# Minibinder mutations at a glycosylhydrolase interface

The target was a glycosylhydrolase: MSFYSEHVRSDLTQREAGYVNHPSDRGGPTKYGITEKVARKHGYTGDMRDFPLDLADQILEHEYVEEPGFDLVAVLSVKVAKELVDTGVNCGTNTAAMFFQRVLNVMNGKGAFWPELKVDGQIGRASIAAFRAYLDRRGAQGGELVMLRALNSLQGARYVSIAENIPDNEDFVFGWFANRVVI

The starting binder was: GYRVTFRYTLEDGDVIVGTADSDDPRDTERHKRILRRFLRRLLKAFLDFYRALKRIFEENEELDEEAVDRAYQEMERQLKEAHREYQEARRQ

In silico complex, binder last:
Amino acid sequence: MSFYSEHVRSDLTQREAGYVNHPSDRGGPTKYGITEKVARKHGYTGDMRDFPLDLADQILEHEYVEEPGFDLVAVLSVKVAKELVDTGVNCGTNTAAMFFQRVLNVMNGKGAFWPELKVDGQIGRASIAAFRAYLDRRGAQGGELVMLRALNSLQGARYVSIAENIPDNEDFVFGWFANRVVI
Amino acid sequence: GYRVTFRYTLEDGDVIVGTADSDDPRDTERHKRILRRFLRRLLKAFLDFYRALKRIFEENEELDEEAVDRAYQEMERQLKEAHREYQEARRQ
Repeated sequence: MSFYSEHVRSDLTQREAGYVNHPSDRGGPTKYGITEKVARKHGYTGDMRDFPLDLADQILEHEYVEEPGFDLVAVLSVKVAKELVDTGVNCGTNTAAMFFQRVLNVMNGKGAFWPELKVDGQIGRASIAAFRAYLDRRGAQGGELVMLRALNSLQGARYVSIAENIPDNEDFVFGWFANRVVI
Repeated sequence: GYRVTFRYTLEDGDVIVGTADSDDPRDTERHKRILRRFLRRLLKAFLDFYRALKRIFEENEELDEEAVDRAYQEMERQLKEAHREYQEARRQ
């Protein structure tokens, strides 16, 4: 069973969401939470009323787990990977990956424990090696909790900063939630 | 217009919520100011926790779990207090 199917699918795939096409929606026709624009980007050419659930799953896994490297993080900590996916859905996957790299840098003992990461949102070999070193040094459970709390606080700060800086005279329609997985 | 909803769930399950909606003409400017103050207090709480983590990790080779927990509990206390003050200001 994959990280996506075991830990992410039920949170991301709107299996019961039917076809909707509200004229005011910017994304156009939608099914299972996938807009027509996104479906077309991934090669679907049919009618959105017929959009398949398994393609919705493939798109979500690709966009929110595999592309940002969160499946690599999941090898070391499923909970941290789930938090990154949640932040990625809400704030953008590049932003979530950058938060991960920033936290690892703050905790690296000024480079003594692992090298400073480039904060570029690209989770690859260097980022994963740093996270392994972090967990080895700080403990699997204790280090995991600290990482989760740090990532959640950065997500909260990001949402608040966006909301605080909305221009007074511009009209925006957006909604966001800061959620925390508590276990 | 704009419509903003901020919702944050604390570890104990309590939820803090703030909203602003430009379509309510009686509330727009006053409620924007109240919401902005609330958001600034939330931002300070989140960033204070992040900065506390930096200090704790710089001062200790070992993970000081109690120091982290105290810093986190202080952050949640600040979030709850900001929320109570927001709710009170909205009622006036």

All structures and binding outcomes here were predicted by a computer model, and none was measured.

## p.Phe46Thr/p.Asp69Gln

Phe46, in the binder's first helix, lay across target Ser153, Gly156, Ala157 and Val160, while Asp69, in its second helix, formed a salt bridge with target Arg149. The double mutant underperformed badly in silico, and no reliable bound arrangement emerged. Removing both an aromatic cover and a charge pair probably cost too much, although their shares could not be separated.

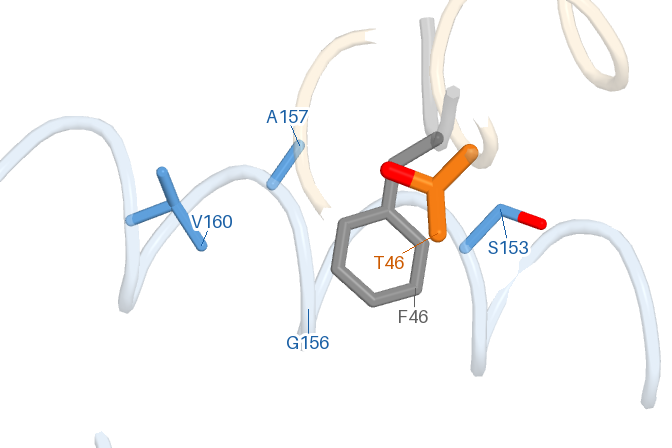
The p.Phe46Thr site, with the old side chain gray, the new one orange, and target Ser153, Gly156, Ala157 and Val160 blue. Here and below, any dashes link polar atoms that lie close in one sampled model; a bond that most other predictions lack is treated as absent in the text.

## p.Phe57Trp

Late in the first helix, Phe57 nestled among target Met107, Arg138 and Val146. Tryptophan was computed to be unfavorable and was dropped. It hydrogen-bonded to the target's Met107 backbone and reached Phe113 but left Val146, suggesting that the larger ring fitted this hollow less well.

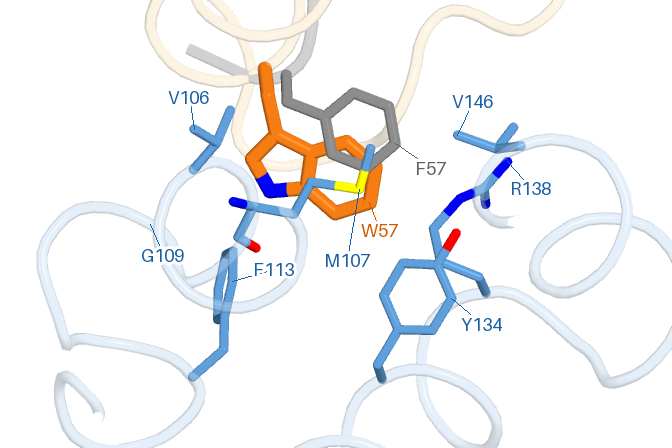
The p.Phe57Trp site, with target residues including Met107, Phe113, Arg138 and Val146.

## p.Leu43Lys/p.Glu58Asp

In the first helix, Leu43 touched target Ala157 and Val160, and Glu58 grazed target Lys110. This mutant outperformed the start in silico and became the parent sequence.

Lys43 stayed against target Val160 while adding a hydrogen bond to Ser161 and a salt bridge with Glu164, which binder Arg40 gave up. Asp58 settled against target Lys110. Lysine plausibly suited this boundary because its hydrocarbon stem could cover a nonpolar patch while its tip reached polar partners, but neither mutation was tested alone.

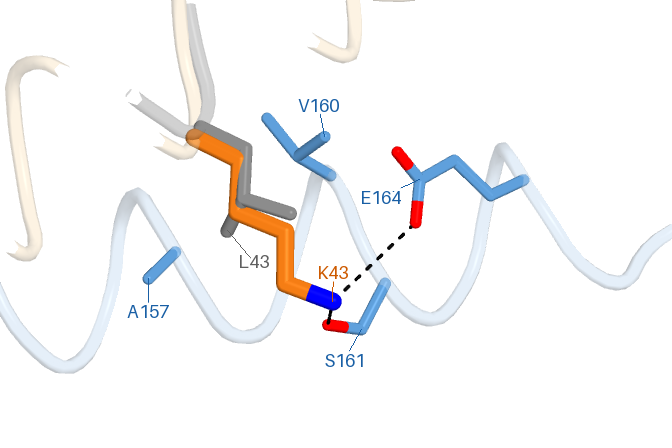
The p.Leu43Lys site beside target Ala157, Val160, Ser161 and Glu164.

## p.Val4Ile

Val4, on the binder's first strand, rested against target Phe174. Isoleucine made no appreciable computed difference and was not kept. It only brushed target Phe172. Neighboring binder residues gained backbone hydrogen bonds to target Asp171 and Phe172, perhaps offsetting contacts lost elsewhere.

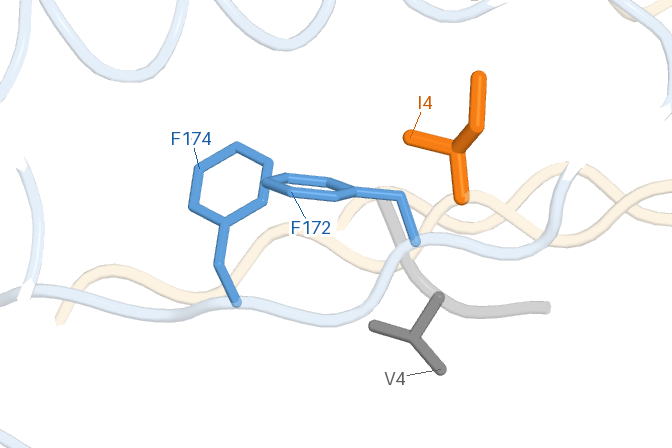
The p.Val4Ile site with target Phe172 and Phe174.

## p.Tyr8Asp/p.Leu53Met

The strand's Tyr8 leaned on and hydrogen-bonded to target Asn152, and Leu53 in the first helix met target Ala150. The pair was computed to be strongly unfavorable. Asp8 found no lasting partner, Met53 touched target Val146, and the binder shifted, losing the salt bridge from its Glu11 to target Arg149. A short acid may have been a poor substitute for tyrosine, though methionine could also have contributed.

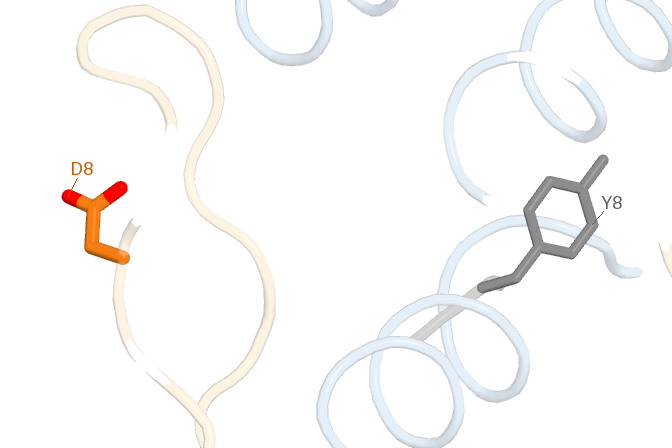
The p.Tyr8Asp site, with the old binder overlaid on the new pose and no target residue near enough to draw.

## p.Arg7Leu/p.Glu61Asp

Arg7 on the strand lay against target Phe177. The loop residue Glu61 touched target Phe113 and made backbone hydrogen bonds to Arg137 and Arg138. In silico, the mutant was level with the parent sequence, which stayed in place. Asp61 preserved the loop contacts, whereas Leu7 had no persistent contact, so the arginine's contribution appeared dispensable.

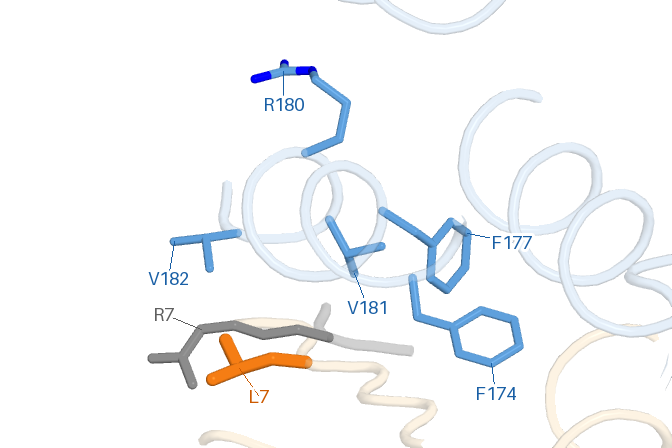
The p.Arg7Leu site, with target residues including Phe174, Phe177 and Arg180.

## p.Leu35Phe/p.Glu61Gly

Leu35, in the first helix, had no regular target partner, while Glu61 engaged target Phe113, Arg137 and Arg138. The combination was computed to be favorable, and both mutations were carried forward.

Phe35 still made no consistent contact, and Gly61 only skimmed target Phe113 and Arg137. Elsewhere, binder Phe49 gained target Ala150, and binder Tyr50 gained target Arg102 and Val103. The local contacts did not explain the improvement. Glycine may have eased the loop's geometry, or phenylalanine may have adjusted the binder's own packing.

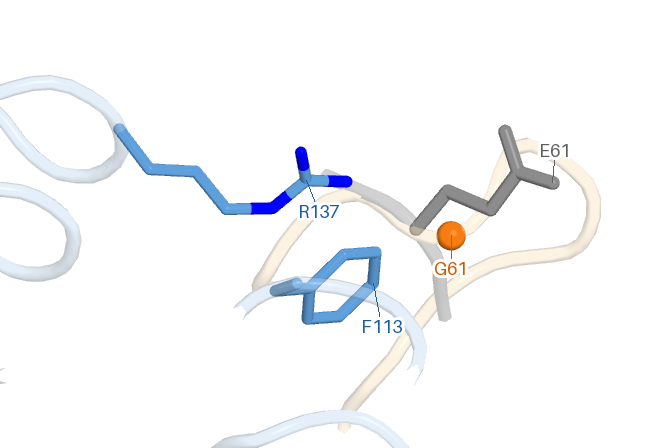
The p.Glu61Gly site near target Phe113 and Arg137.

## p.Leu39Ile/p.Leu53Ala

Along the first helix, Leu39 contacted target Ala163 and Glu164, and Leu53 now sat against target Val106 and Met107. The mutant underperformed the parent sequence in silico. Ile39 kept both partners and added target Val160, but Ala53 no longer held any contact. Lost hydrophobic bulk at position 53 seemed the likelier cause, though it was not isolated.

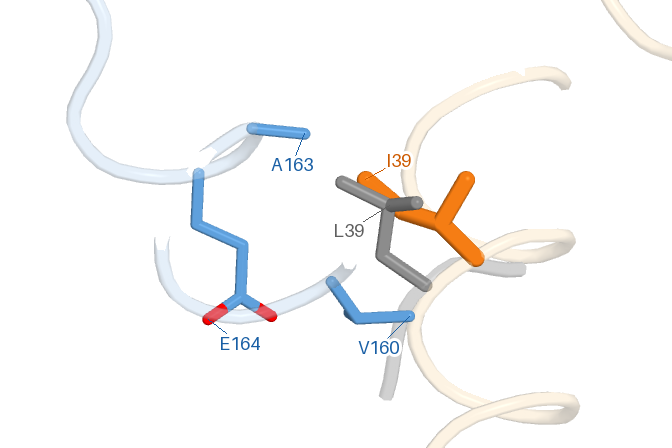
The p.Leu39Ile site with target Val160, Ala163 and Glu164.

## p.Thr9Val/p.Glu65Trp

The strand's Thr9 shared a backbone hydrogen bond with target Ala178, and Glu65 in the second helix scarcely reached target Arg138. Predicted binding was essentially unchanged, so neither mutation was retained. Trp65 spread over target Tyr134, Arg138 and Val146, while Val9 lost the backbone bond. A gain and a loss may have canceled, or both may have mattered little.

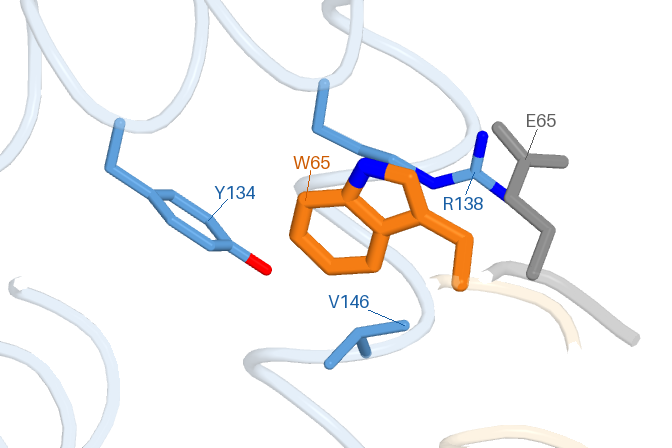
The p.Glu65Trp site with target Tyr134, Arg138 and Val146.

## p.Tyr50Ile

Tyr50 projected from the first helix toward target Arg102, Val103, Val106 and Leu154. Isoleucine outperformed it in silico and joined the parent sequence.

Ile50 covered target Val106, Ala150 and Leu154. Binder Leu53 moved over to target Val146, and binder Arg36 regained a salt bridge with target Asp168. This single mutation suggested that a compact aliphatic side chain matched the nonpolar patch better than a long ring with a polar tip, perhaps letting the whole helix seat more comfortably.

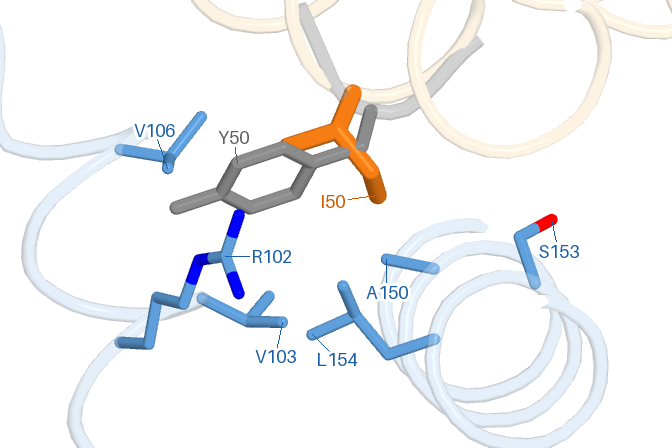
The p.Tyr50Ile site, with target residues including Arg102, Val106, Ala150 and Leu154.

## p.Arg3Lys

Arg3 on the strand was hydrogen-bonded to target Phe174, backbone to backbone. Lysine was computed to be neutral and was not adopted. The bond persisted, as might be expected of an interaction that did not use the side chain.

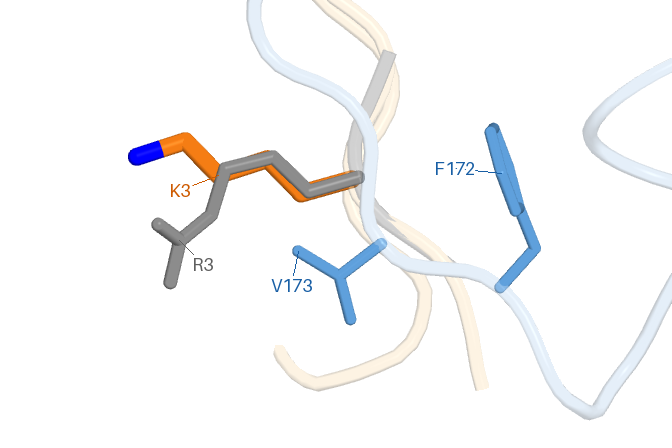
The p.Arg3Lys site beside target Phe172 and Val173.

## p.Arg36Pro/p.Tyr72Ala

Arg36 in the first helix paired with target Asp168, and Tyr72 in the second lay against target Arg149. In silico, this mutant underperformed by a wide margin. Neither replacement maintained a target contact, and binder Phe6 came away from target Tyr159 and Val160. Proline, which lacks the amide hydrogen used in helical bonding, may have distorted the helix, while alanine removed a ring beside target Arg149. Either could have driven the decline.

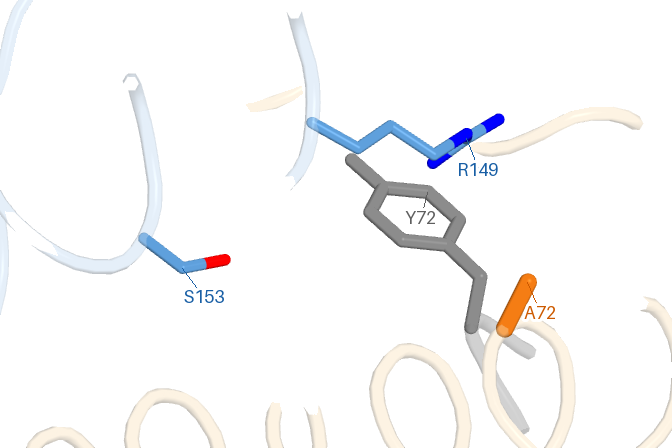
The p.Tyr72Ala site with target Arg149 and Ser153.

## p.Met75His

Met75, in the second helix, made only glancing contact with target Ser153. Histidine was computed to be highly unfavorable. Its own contact was just as marginal and did not account for the result. However, binder Ile50, Leu53 and Asp58 lost target Val106, Val146 and Lys110, respectively. A rigid polar ring may have disturbed packing between the binder's helices and so altered the face they presented.

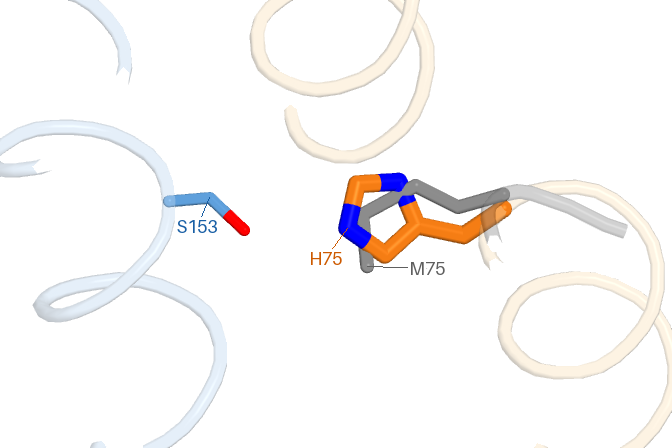
The p.Met75His site near target Ser153.

## p.Leu10Phe

Leu10, on the strand, had no stable contact with the target. The mutant performed much like the parent sequence in silico and was set aside. Phe10 likewise found no partner. Binder Tyr8 lost its hold on target Asn152, hinting that this interaction was not essential.

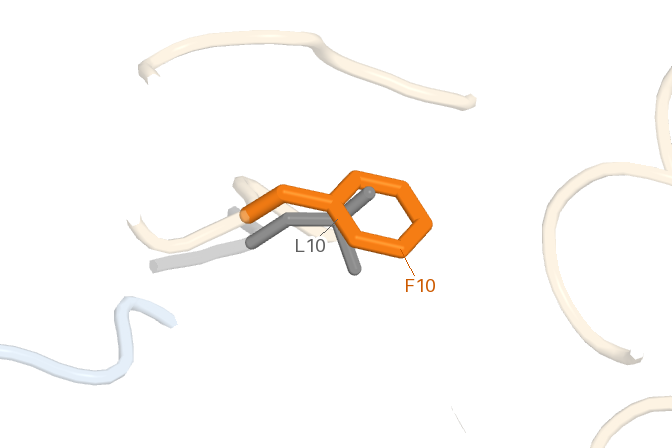
The p.Leu10Phe site, with no target residue within drawing range.

## p.Tyr2Met/p.Tyr8Gln

On the strand, Tyr2 lightly brushed target Ile166, Glu170 and Phe172, and Tyr8 engaged target Asn152. The computed outcome was about even, leaving the parent sequence unchanged. Met2 rested on target Ile166, and Gln8 kept the hydrogen bond to target Asn152. Position 8 apparently did not require a ring in this setting, so any harm from the earlier aspartate may have reflected its charge or shorter reach.

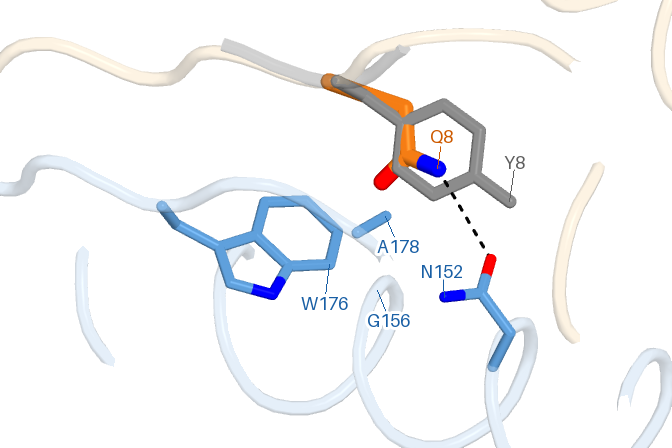
The p.Tyr8Gln site with target Asn152, Gly156, Trp176 and Ala178.

## p.Arg3His/p.Phe57His

Arg3 made its backbone bond to target Phe174, and Phe57 sat among target Met107, Arg138 and Val146. Together the mutations were neutral in silico and were not kept. His3 lost the backbone bond, while His57 stayed on target Met107 and hydrogen-bonded to Arg138. Like tryptophan, histidine gave up target Val146, so ring size seemed a better explanation of their different outcomes than that contact alone.

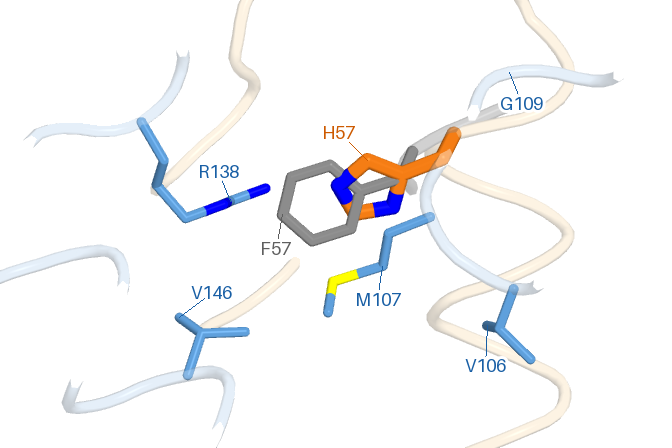
The p.Phe57His site, with target residues including Met107, Arg138 and Val146.

## p.Arg3Gln

Arg3, with its main-chain link to target Phe174, was next replaced on its own. Modeled binding stayed about the same, and arginine was retained. Gln3 merely grazed target Phe172 and Phe174, which implied that neither the positive charge nor that backbone bond was critical.

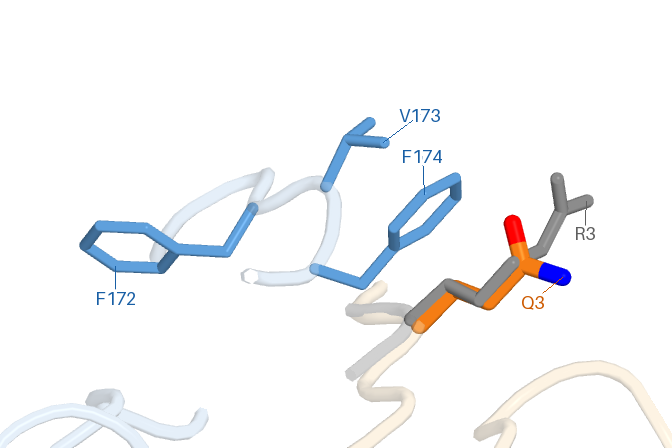
The p.Arg3Gln site alongside target Phe172, Val173 and Phe174.

## p.Gly1Ser/p.Glu11Lys

The binder's terminal Gly1 shared a backbone hydrogen bond with target Asp171, and its loop residue Glu11 formed a salt bridge with target Arg149. No clear change was computed, and the parent sequence stood. Ser1 made only faint contact with target Glu170 and Asp171, and Lys11 put a like charge near target Arg149. The contacts did not explain this tolerance, although a flexible lysine in a loop might have softened the repulsion.

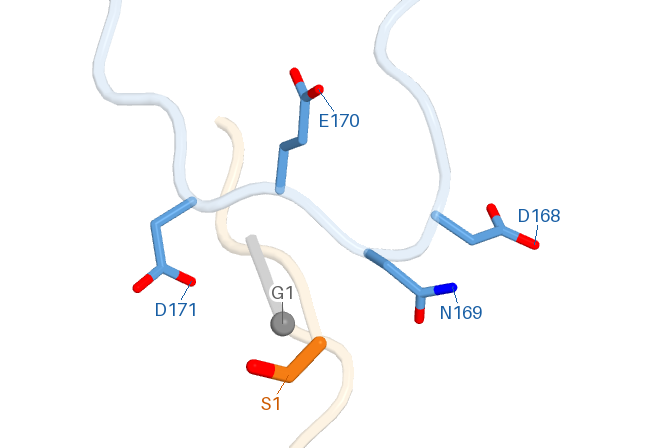
The p.Gly1Ser site with target Asp168, Asn169, Glu170 and Asp171.

## The resulting binder and the target's preferences

The best design carried p.Leu35Phe/p.Leu43Lys/p.Tyr50Ile/p.Glu58Asp/p.Glu61Gly. It far outperformed the start in silico, with a confidently predicted interface.

Its sequence was: GYRVTFRYTLEDGDVIVGTADSDDPRDTERHKRIFRRFLRRLKKAFLDFIRALKRIFDENGELDEEAVDRAYQEMERQLKEAHREYQEARRQ

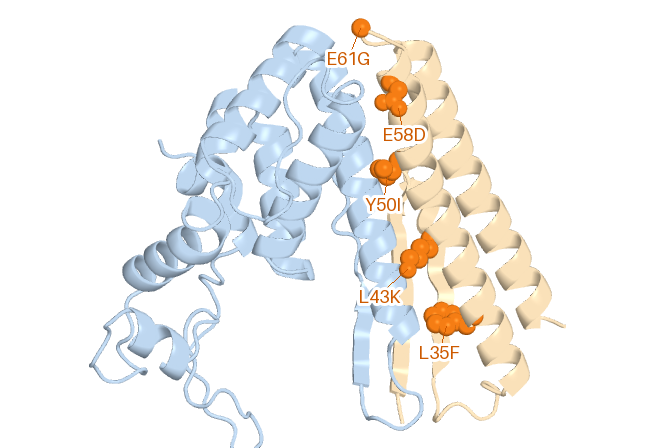
The final complex, with the target pale blue, the binder pale orange and the side chains that differ from the start as orange spheres.

The predictions favored a largely hydrophobic first helix laid against the target's helices. Binder Phe46 covered target Ser153, Gly156 and Ala157, and a compact Ile50 fitted target Val106, Ala150 and Leu154. Binder Leu53 reached target Val146, and a single ring at position 57 sat by target Met107 and Arg138. Of the retained mutations, only p.Tyr50Ile was shown to be favorable in isolation.

Around that face, the favored design paired binder Lys43 with target Ser161 and Glu164, binder Arg36 with target Asp168, and binder Asp69 and Tyr72 with target Arg149. The first strand added backbone hydrogen bonds and accepted many side-chain changes, including a neutral hydrogen-bonding glutamine at position 8.

The predictions argued most directly against tryptophan at binder position 57 and histidine in place of Met75. Paired mutants also cautioned against shrinking Phe46, Leu53 or Tyr72, neutralizing Asp69, and introducing Asp8, Met53 or a helical proline at position 36.